Client: The binder covers a largely hydrophobic surface formed by the edge of a beta sheet and the helices beside it. The target is an ADP-ribosyl cyclase/cyclic ADP-ribose hydrolase from Pentapetalae, possibly just one domain, and the design is a 76-residue minibinder.

Target sequence: MAVTNTSPSWKFHVFLSFRGVETRNKFTDHLYAAFIRTGLTVFKDDTELQRGQLIAPELLNSIEQSLSSVVILSPDYASSRWCLDELLTILRSRIDFGRFVFPVFYDVDPTDVRHQRGSFAEAFVKHGERFGDDSEKVRMWREALSQVADLSGWSSKARERSI

Starting binder: MRIYLFMFGPGGLLFRLEVESDDPEEALEIAIEILRLAIVYIAEVGVEDPEAARRAAEAVARFAREFEEERRRRRR

Here is the predicted structure of the unmutated complex.
């Protein structure tokens, strides 16, 4: 029961990364409730109203202290720089801390995420206007989305896995 | 509604599933149950053991296939 400060241990079973809008809150709320009923500890970042300009250090630490992160890639996900900053940290934490990542492509096609098409293209028009089309931050966000879709191994070739 | 669900460990892709249903509540139920199962399994086997994590992912994949087969049976 001695606690070490050099830790592979995690504090939360799940970090939930999502873009909160009312219609999508049903899925996230039901998922959260199911996790809680199972006895899982969940960090749910309640930032539906974007409060800060930067992710707080405590939030970043919570990602690293979570066994897994569930990323709800919905049509609106990329519209929030907050979500995109979380995604960057989540992907790094998988490698740096040996964590698990569960991307859930919710009503979006993984290829649209990979190539930032559709609603993802619309989000990046706005980010380009605010941060600059060629800024390092925008480039990193695009790369993170491409990476999460590439890791999915959308085996592009149709449906090798039968249902 | 269509949901794609993936599980990545430190070594890469462990599991993937596509859920498509005309009933949005059904798609949500499937996705939630599979996520819950996967996370419970990896919490119980510990993240320090990559082979245990791989076995957990295989168990989740089997569950997902069986769950889909049973769902199809109920719908018909």

How do they fit together?

Consultant: The binder's first strand pairs with the target's strand from V101 to F105, while its first helix lies across the target's F27, L31, F35 and F102. All structures and outcomes here are computed predictions, without experimental confirmation. Each trial mutates the working design, the best binder so far, and is compared with it.

Client: What does F8L do in the first trial?

Consultant: It is expected to enhance affinity, and enters the working design. Leucine keeps the first strand's backbone hydrogen bond to the target's V101 and its contacts with P103 and L151, losing only S152. The smaller hydrophobic side chain may fit this spot more comfortably.

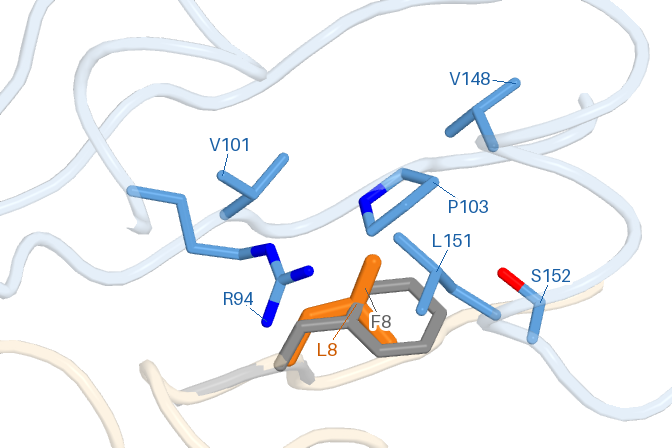
F8L near the target's V101, P103 and L151, with the old side chain gray, the new one orange and target residues blue. In every panel, a dashed line is a polar contact in that particular model; some don't hold up in repeat predictions, and the text doesn't count them.

Client: And R2Y, Y4L and V40Q together?

Consultant: Predicted affinity is lower, so they are dropped. Leucine at strand position 4 still meets the target's F105 and P110 but no longer W154, and Q40 in the helix loosens its contact with the target's L40. Position 2 is marginal either way. Thinner hydrophobic packing is a plausible cause, though no single mutation can be blamed.

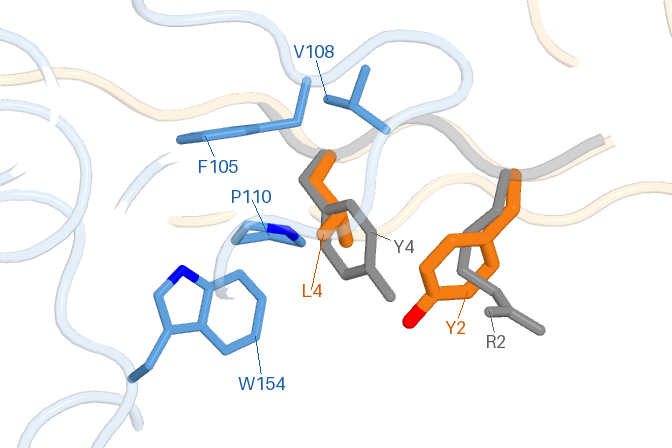
Y4L and R2Y with the target's F105, P110 and W154.

Client: What about G11A, L14F and L35I?

Consultant: The calculation disfavors the set. In the first helix, L35 reaches the target's L31, F35, F102 and V104, whereas isoleucine, branching closer to the backbone, misses the last two. F14 only grazes the target's F100, which leucine rested against, and loop position 11 changes little.

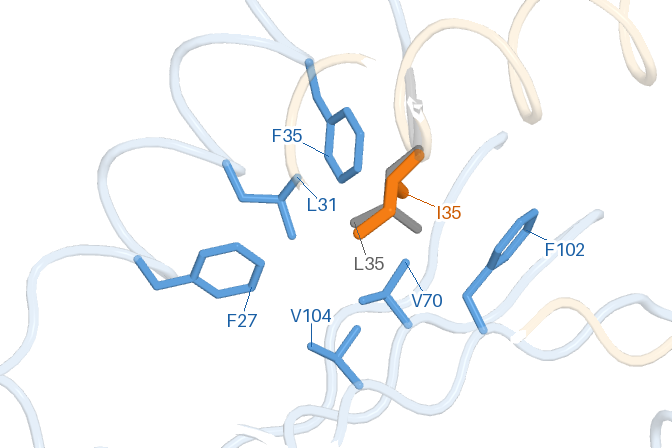
L35I among the target's L31, F35, F102 and V104.

Client: How do F6M, I32A and V47T fare?

Consultant: Predicted affinity is about the same, and the working design stays. M6 in the strand gives up the target's W154 and A32 in the helix gives up F27, while T47 in the loop gains a hydrogen bond to the target's S7. Losses and gains may cancel.

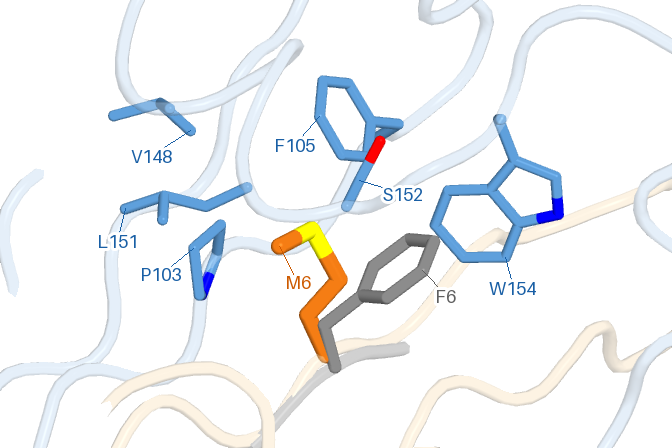
F6M beside the target's P103, F105 and W154.

Client: What happens with V47P, E48D and A53Q?

Consultant: They are predicted to stabilize the complex, and all are carried forward. Loop position 47 shifts from the target's F100 to L67, Q53 in the second helix touches F100 as alanine did, and D48 has no lasting contact at this stage. The binder's R2 also gains a backbone hydrogen bond to the target's D107. Proline may stiffen the loop, but the credit belongs to the group.

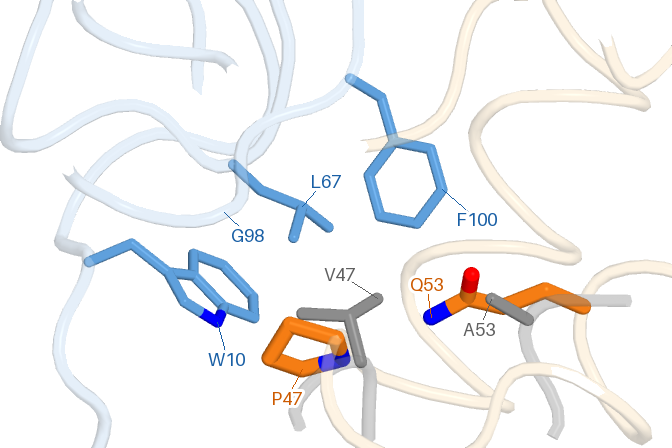
V47P and A53Q near the target's L67 and F100.

Client: Then L13D with G46Q?

Consultant: This pair is expected to reduce affinity sharply. Both sit in loops: L13 lay against the target's S152 and G46 brushed F100, but neither replacement holds a contact. Hydrogen bonds from the binder's R2 and P10 to the target's D107 and R94 also vanish, suggesting a disturbance beyond the mutated sites.

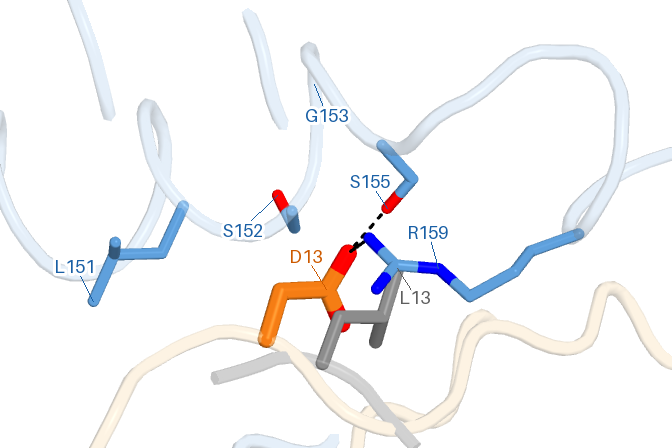
L13D near the target's L151, S152 and G153.

Client: What does Y4M do alone?

Consultant: It is disfavored by the calculation. Methionine keeps the backbone bond to the target's F105 and the P110 contact, and even reaches W154, so the contacts do not explain the result. A flat, rigid ring may suit this patch better than a flexible chain.

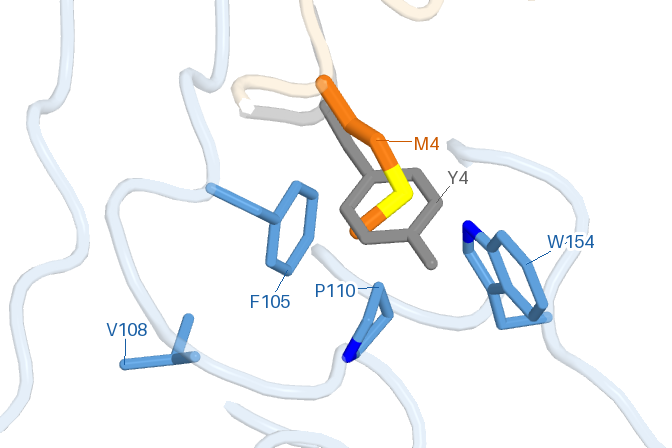
Y4M with the target's F105, P110 and W154.

Client: And L5F plus A43K?

Consultant: Predicted affinity is much lower. Both replace light touches with fuller contact, F5 in the strand against the target's V104 and K43 in the helix against H13, while the binder's P10 leaves the target's F100. The extra bulk may crowd the interface.

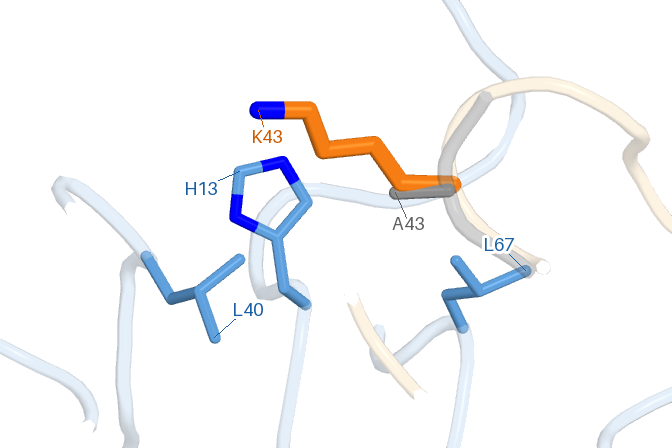
A43K near the target's H13, L40 and L67.

Client: What about A43P?

Consultant: It is predicted to destabilize the complex greatly. Proline meets the target's L67, which alanine only skimmed, but it lacks the backbone hydrogen that a helix uses for bonding. It probably distorts the binder's first helix.

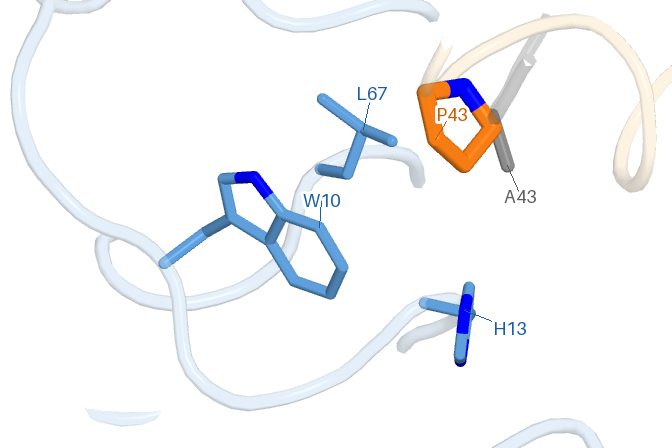
A43P near the target's W10, H13 and L67.

Client: How does I32T compare?

Consultant: The calculation is essentially indifferent, so isoleucine stays. Threonine retains the target's H30 and L31 and loses F27, as alanine did earlier. That contact seems dispensable at this helix position.

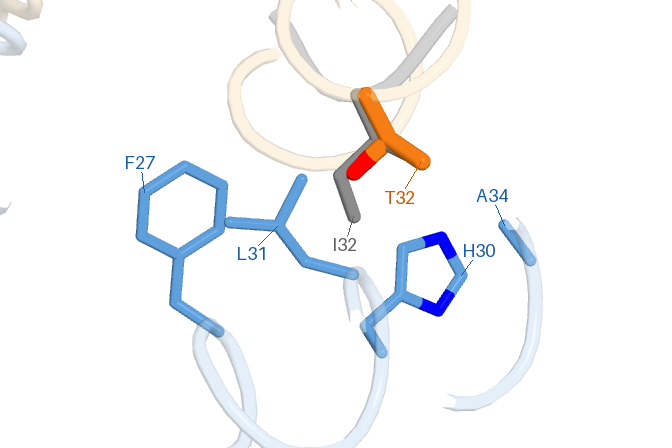
I32T beside the target's F27, H30 and L31.

Client: What of M7W, L14E and R16E?

Consultant: Together they are expected to reduce affinity. W7 adds the target's F100 to methionine's contact with F102, but on the second strand E14 loses F100 and E16 remains peripheral. The binder's P10 also loses its hydrogen bond to the target's R94. A charge is probably a poor substitute for leucine beside an aromatic ring, though this trial cannot isolate that.

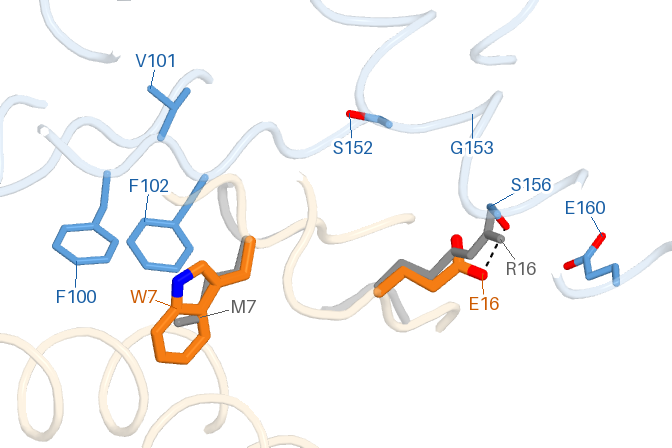
R16E and M7W with the target's F100, F102 and S152.

Client: And G9S with L28E?

Consultant: Predicted affinity is higher, and both join the working design. In the loop, S9 keeps the backbone bond to the target's R94 and picks up F100, which the binder's P10 and L14 release. In the helix, E28 preserves leucine's contacts with the target's F27 and Y106 and adds a hydrogen bond to Y106. Glutamate can offer both a nonpolar stem and a polar tip, although either mutation could account for the gain.

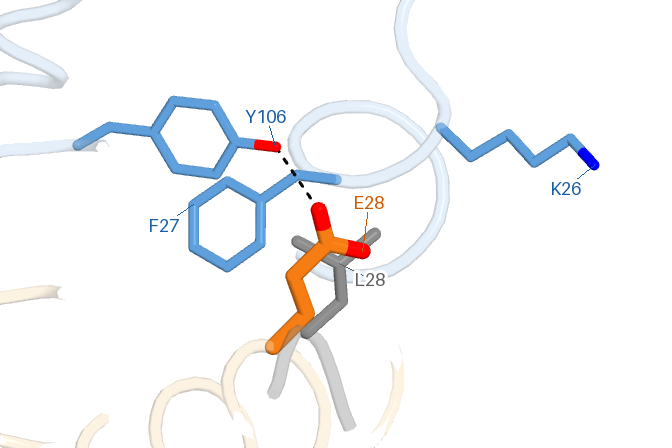
L28E with the target's F27 and Y106.

Client: What follows from L17F, A31K and A43E?

Consultant: The calculation strongly disfavors them. Strand position 17 stays off the target, while in the helix K31 presses against the target's F27 and E43 against W10 and H13. The binder's E28 and L35 lose packing with the target's Y106 and V104, respectively. Longer side chains in place of the alanines may push the helix out of position.

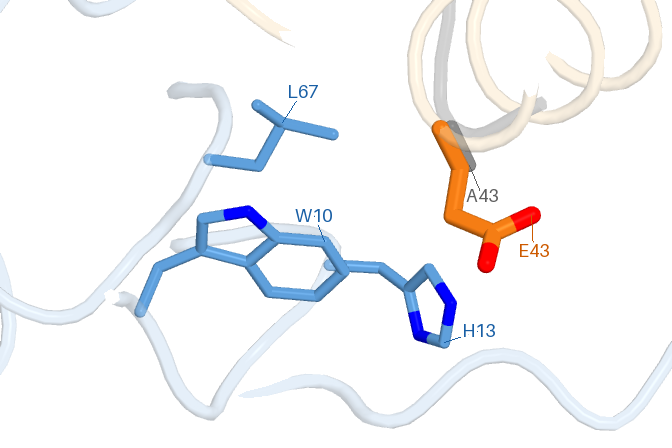
A43E near the target's W10, H13 and L67.

Client: How about Y4F and E18N?

Consultant: Predicted affinity hardly moves, and neither is adopted. Phenylalanine reproduces tyrosine's contacts with the target's F105, P110 and W154, and strand position 18 has no stable partner either way. Alongside the leucine and methionine trials, this suggests that the ring matters more than its hydroxyl.

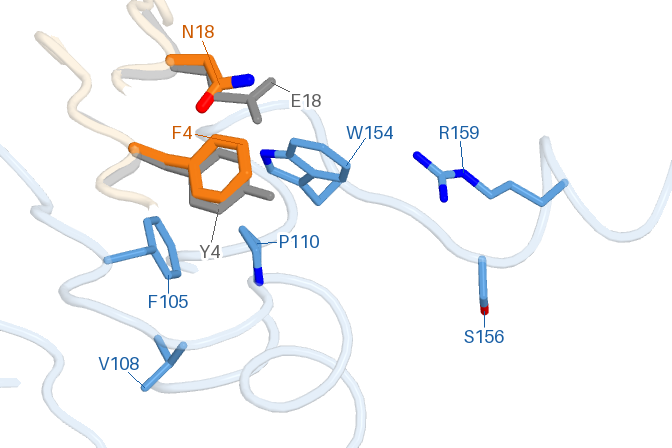
Y4F and E18N with the target's F105, P110, W154 and R159.

Client: What does D48L do?

Consultant: It is predicted to destabilize the complex. In the current working design, this loop aspartate touches the target's T6 and hydrogen bonds to S7, including its backbone. Leucine can only rest against S7, so the lost polar bonds are the likely cost.

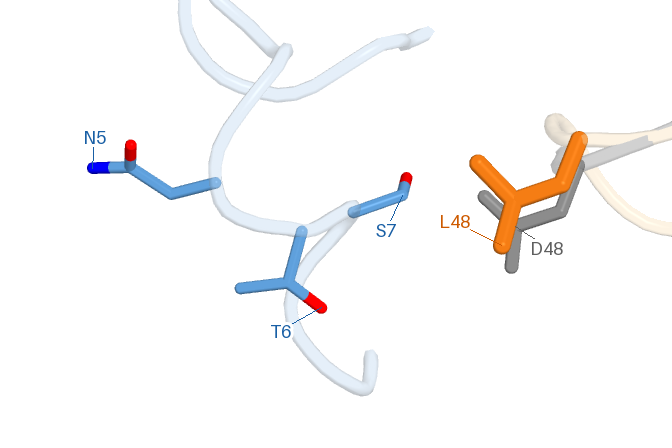
D48L beside the target's N5, T6 and S7.

Client: And M7D, I32V and L35Y?

Consultant: They are expected to reduce affinity drastically. No reliable bound arrangement emerges, so the new contacts are unknown. M7 and L35 both lay against the target's F102, and a charge or a bulky ring there could disrupt the hydrophobic center. I32V seems a less likely cause, given the earlier tolerance at that position.

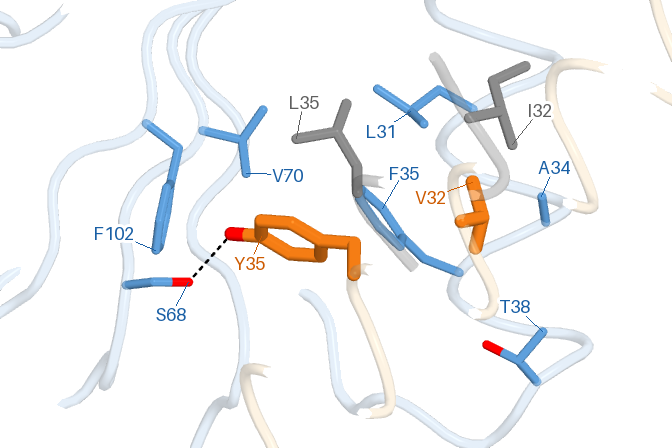
L35Y and I32V with the target's L31, F35 and F102.

Client: What about M7G on its own?

Consultant: Predicted affinity falls. Glycine only skims the target's F102, which methionine covered, and new contacts from the binder's L14 and F15 apparently do not compensate. Glycine may also loosen the pairing strand.

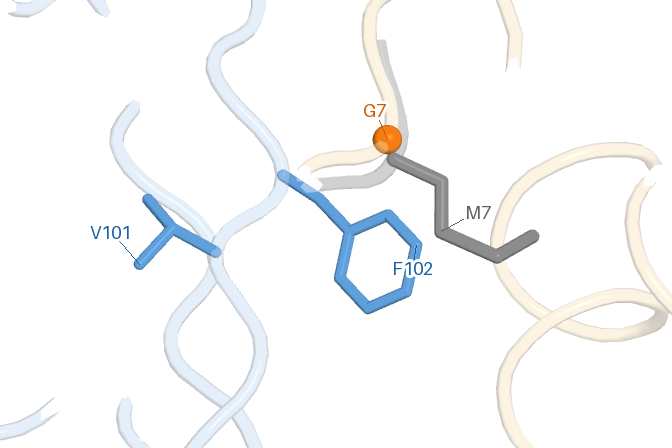
M7G next to the target's V101 and F102.

Client: How do E18R and I39Y fare?

Consultant: The pair is disfavored by the calculation. R18 reaches the target's W154, and Y39 keeps isoleucine's contacts with V14, F35, L40 and F102 while adding V70 and a hydrogen bond to S68. However, the binder's P10, R36 and P47 lose contacts, so the larger ring may gain its reach at its neighbors' expense.

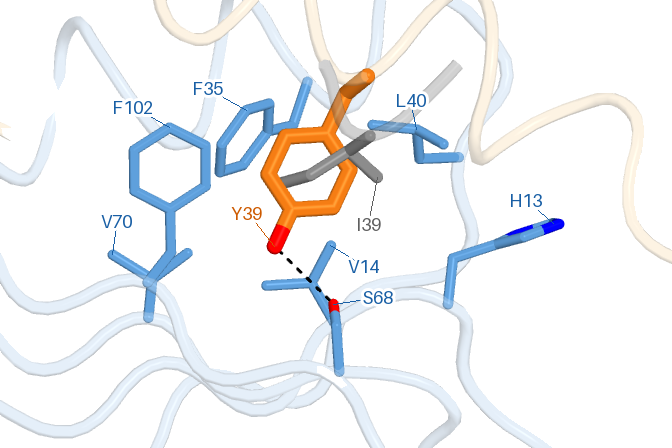
I39Y among the target's V14, F35, S68, V70 and F102.

Client: And R16H with E18G?

Consultant: Predicted affinity is effectively unchanged, so they are left out. H16 loses arginine's contact with the target's W154 and its salt bridge to E160, while the binder's G18 and E20 form backbone bonds to the target's I163. One attachment on the second strand appears to replace another.

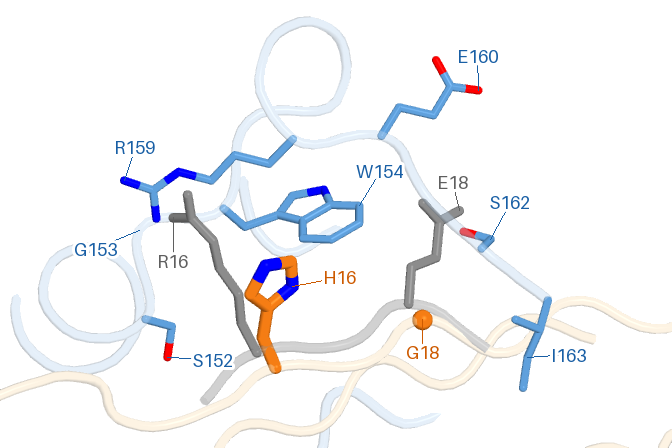
R16H and E18G with the target's W154, E160 and I163.

Client: Which design is best overall?

Consultant: The one carrying F8L, G9S, L28E, V47P, E48D and A53Q. Its predicted affinity is far higher than that of the starting binder, and its interface is modelled with confidence.

Final binder: MRIYLFMLSPGGLLFRLEVESDDPEEAEEIAIEILRLAIVYIAEVGPDDPEAQRRAAEAVARFAREFEEERRRRRR

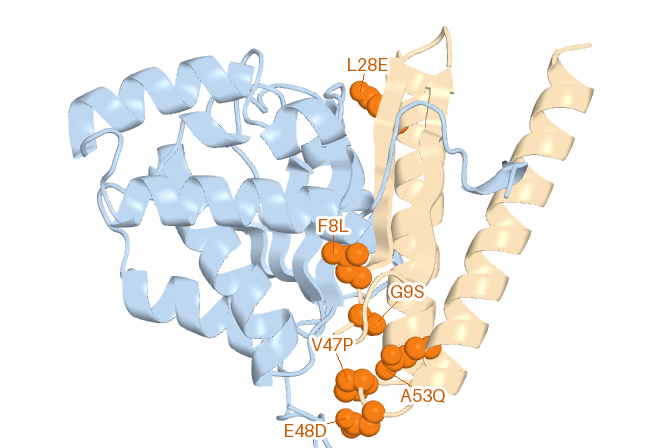
The final complex, with the target pale blue, the binder pale orange and side chains that differ from the start as orange spheres.

Client: So what does this target want from a binder?

Consultant: The predictions favor a strand paired with the target's V101 to D107, carrying an aromatic ring at binder position 4, methionine at 7 and leucine at 8. Beside it, they favor a helix with aliphatic L35 and I39 against the hydrophobic patch around the target's F102, and a small alanine at 43. Toward the rim, they favor the binder's D48 bonding to the target's S7 and, on evidence from grouped mutations, S9, E28, P47 and Q53. Binder position 32 tolerates smaller residues.

They disfavor stripping the side chain at 7, losing the ring at 4, proline at 43 and leucine at 48. Less certainly, they argue against long charged side chains at 43, acidic replacements for L13 or L14, and tyrosine at 35 or 39. Added contacts alone do not ensure higher predicted affinity.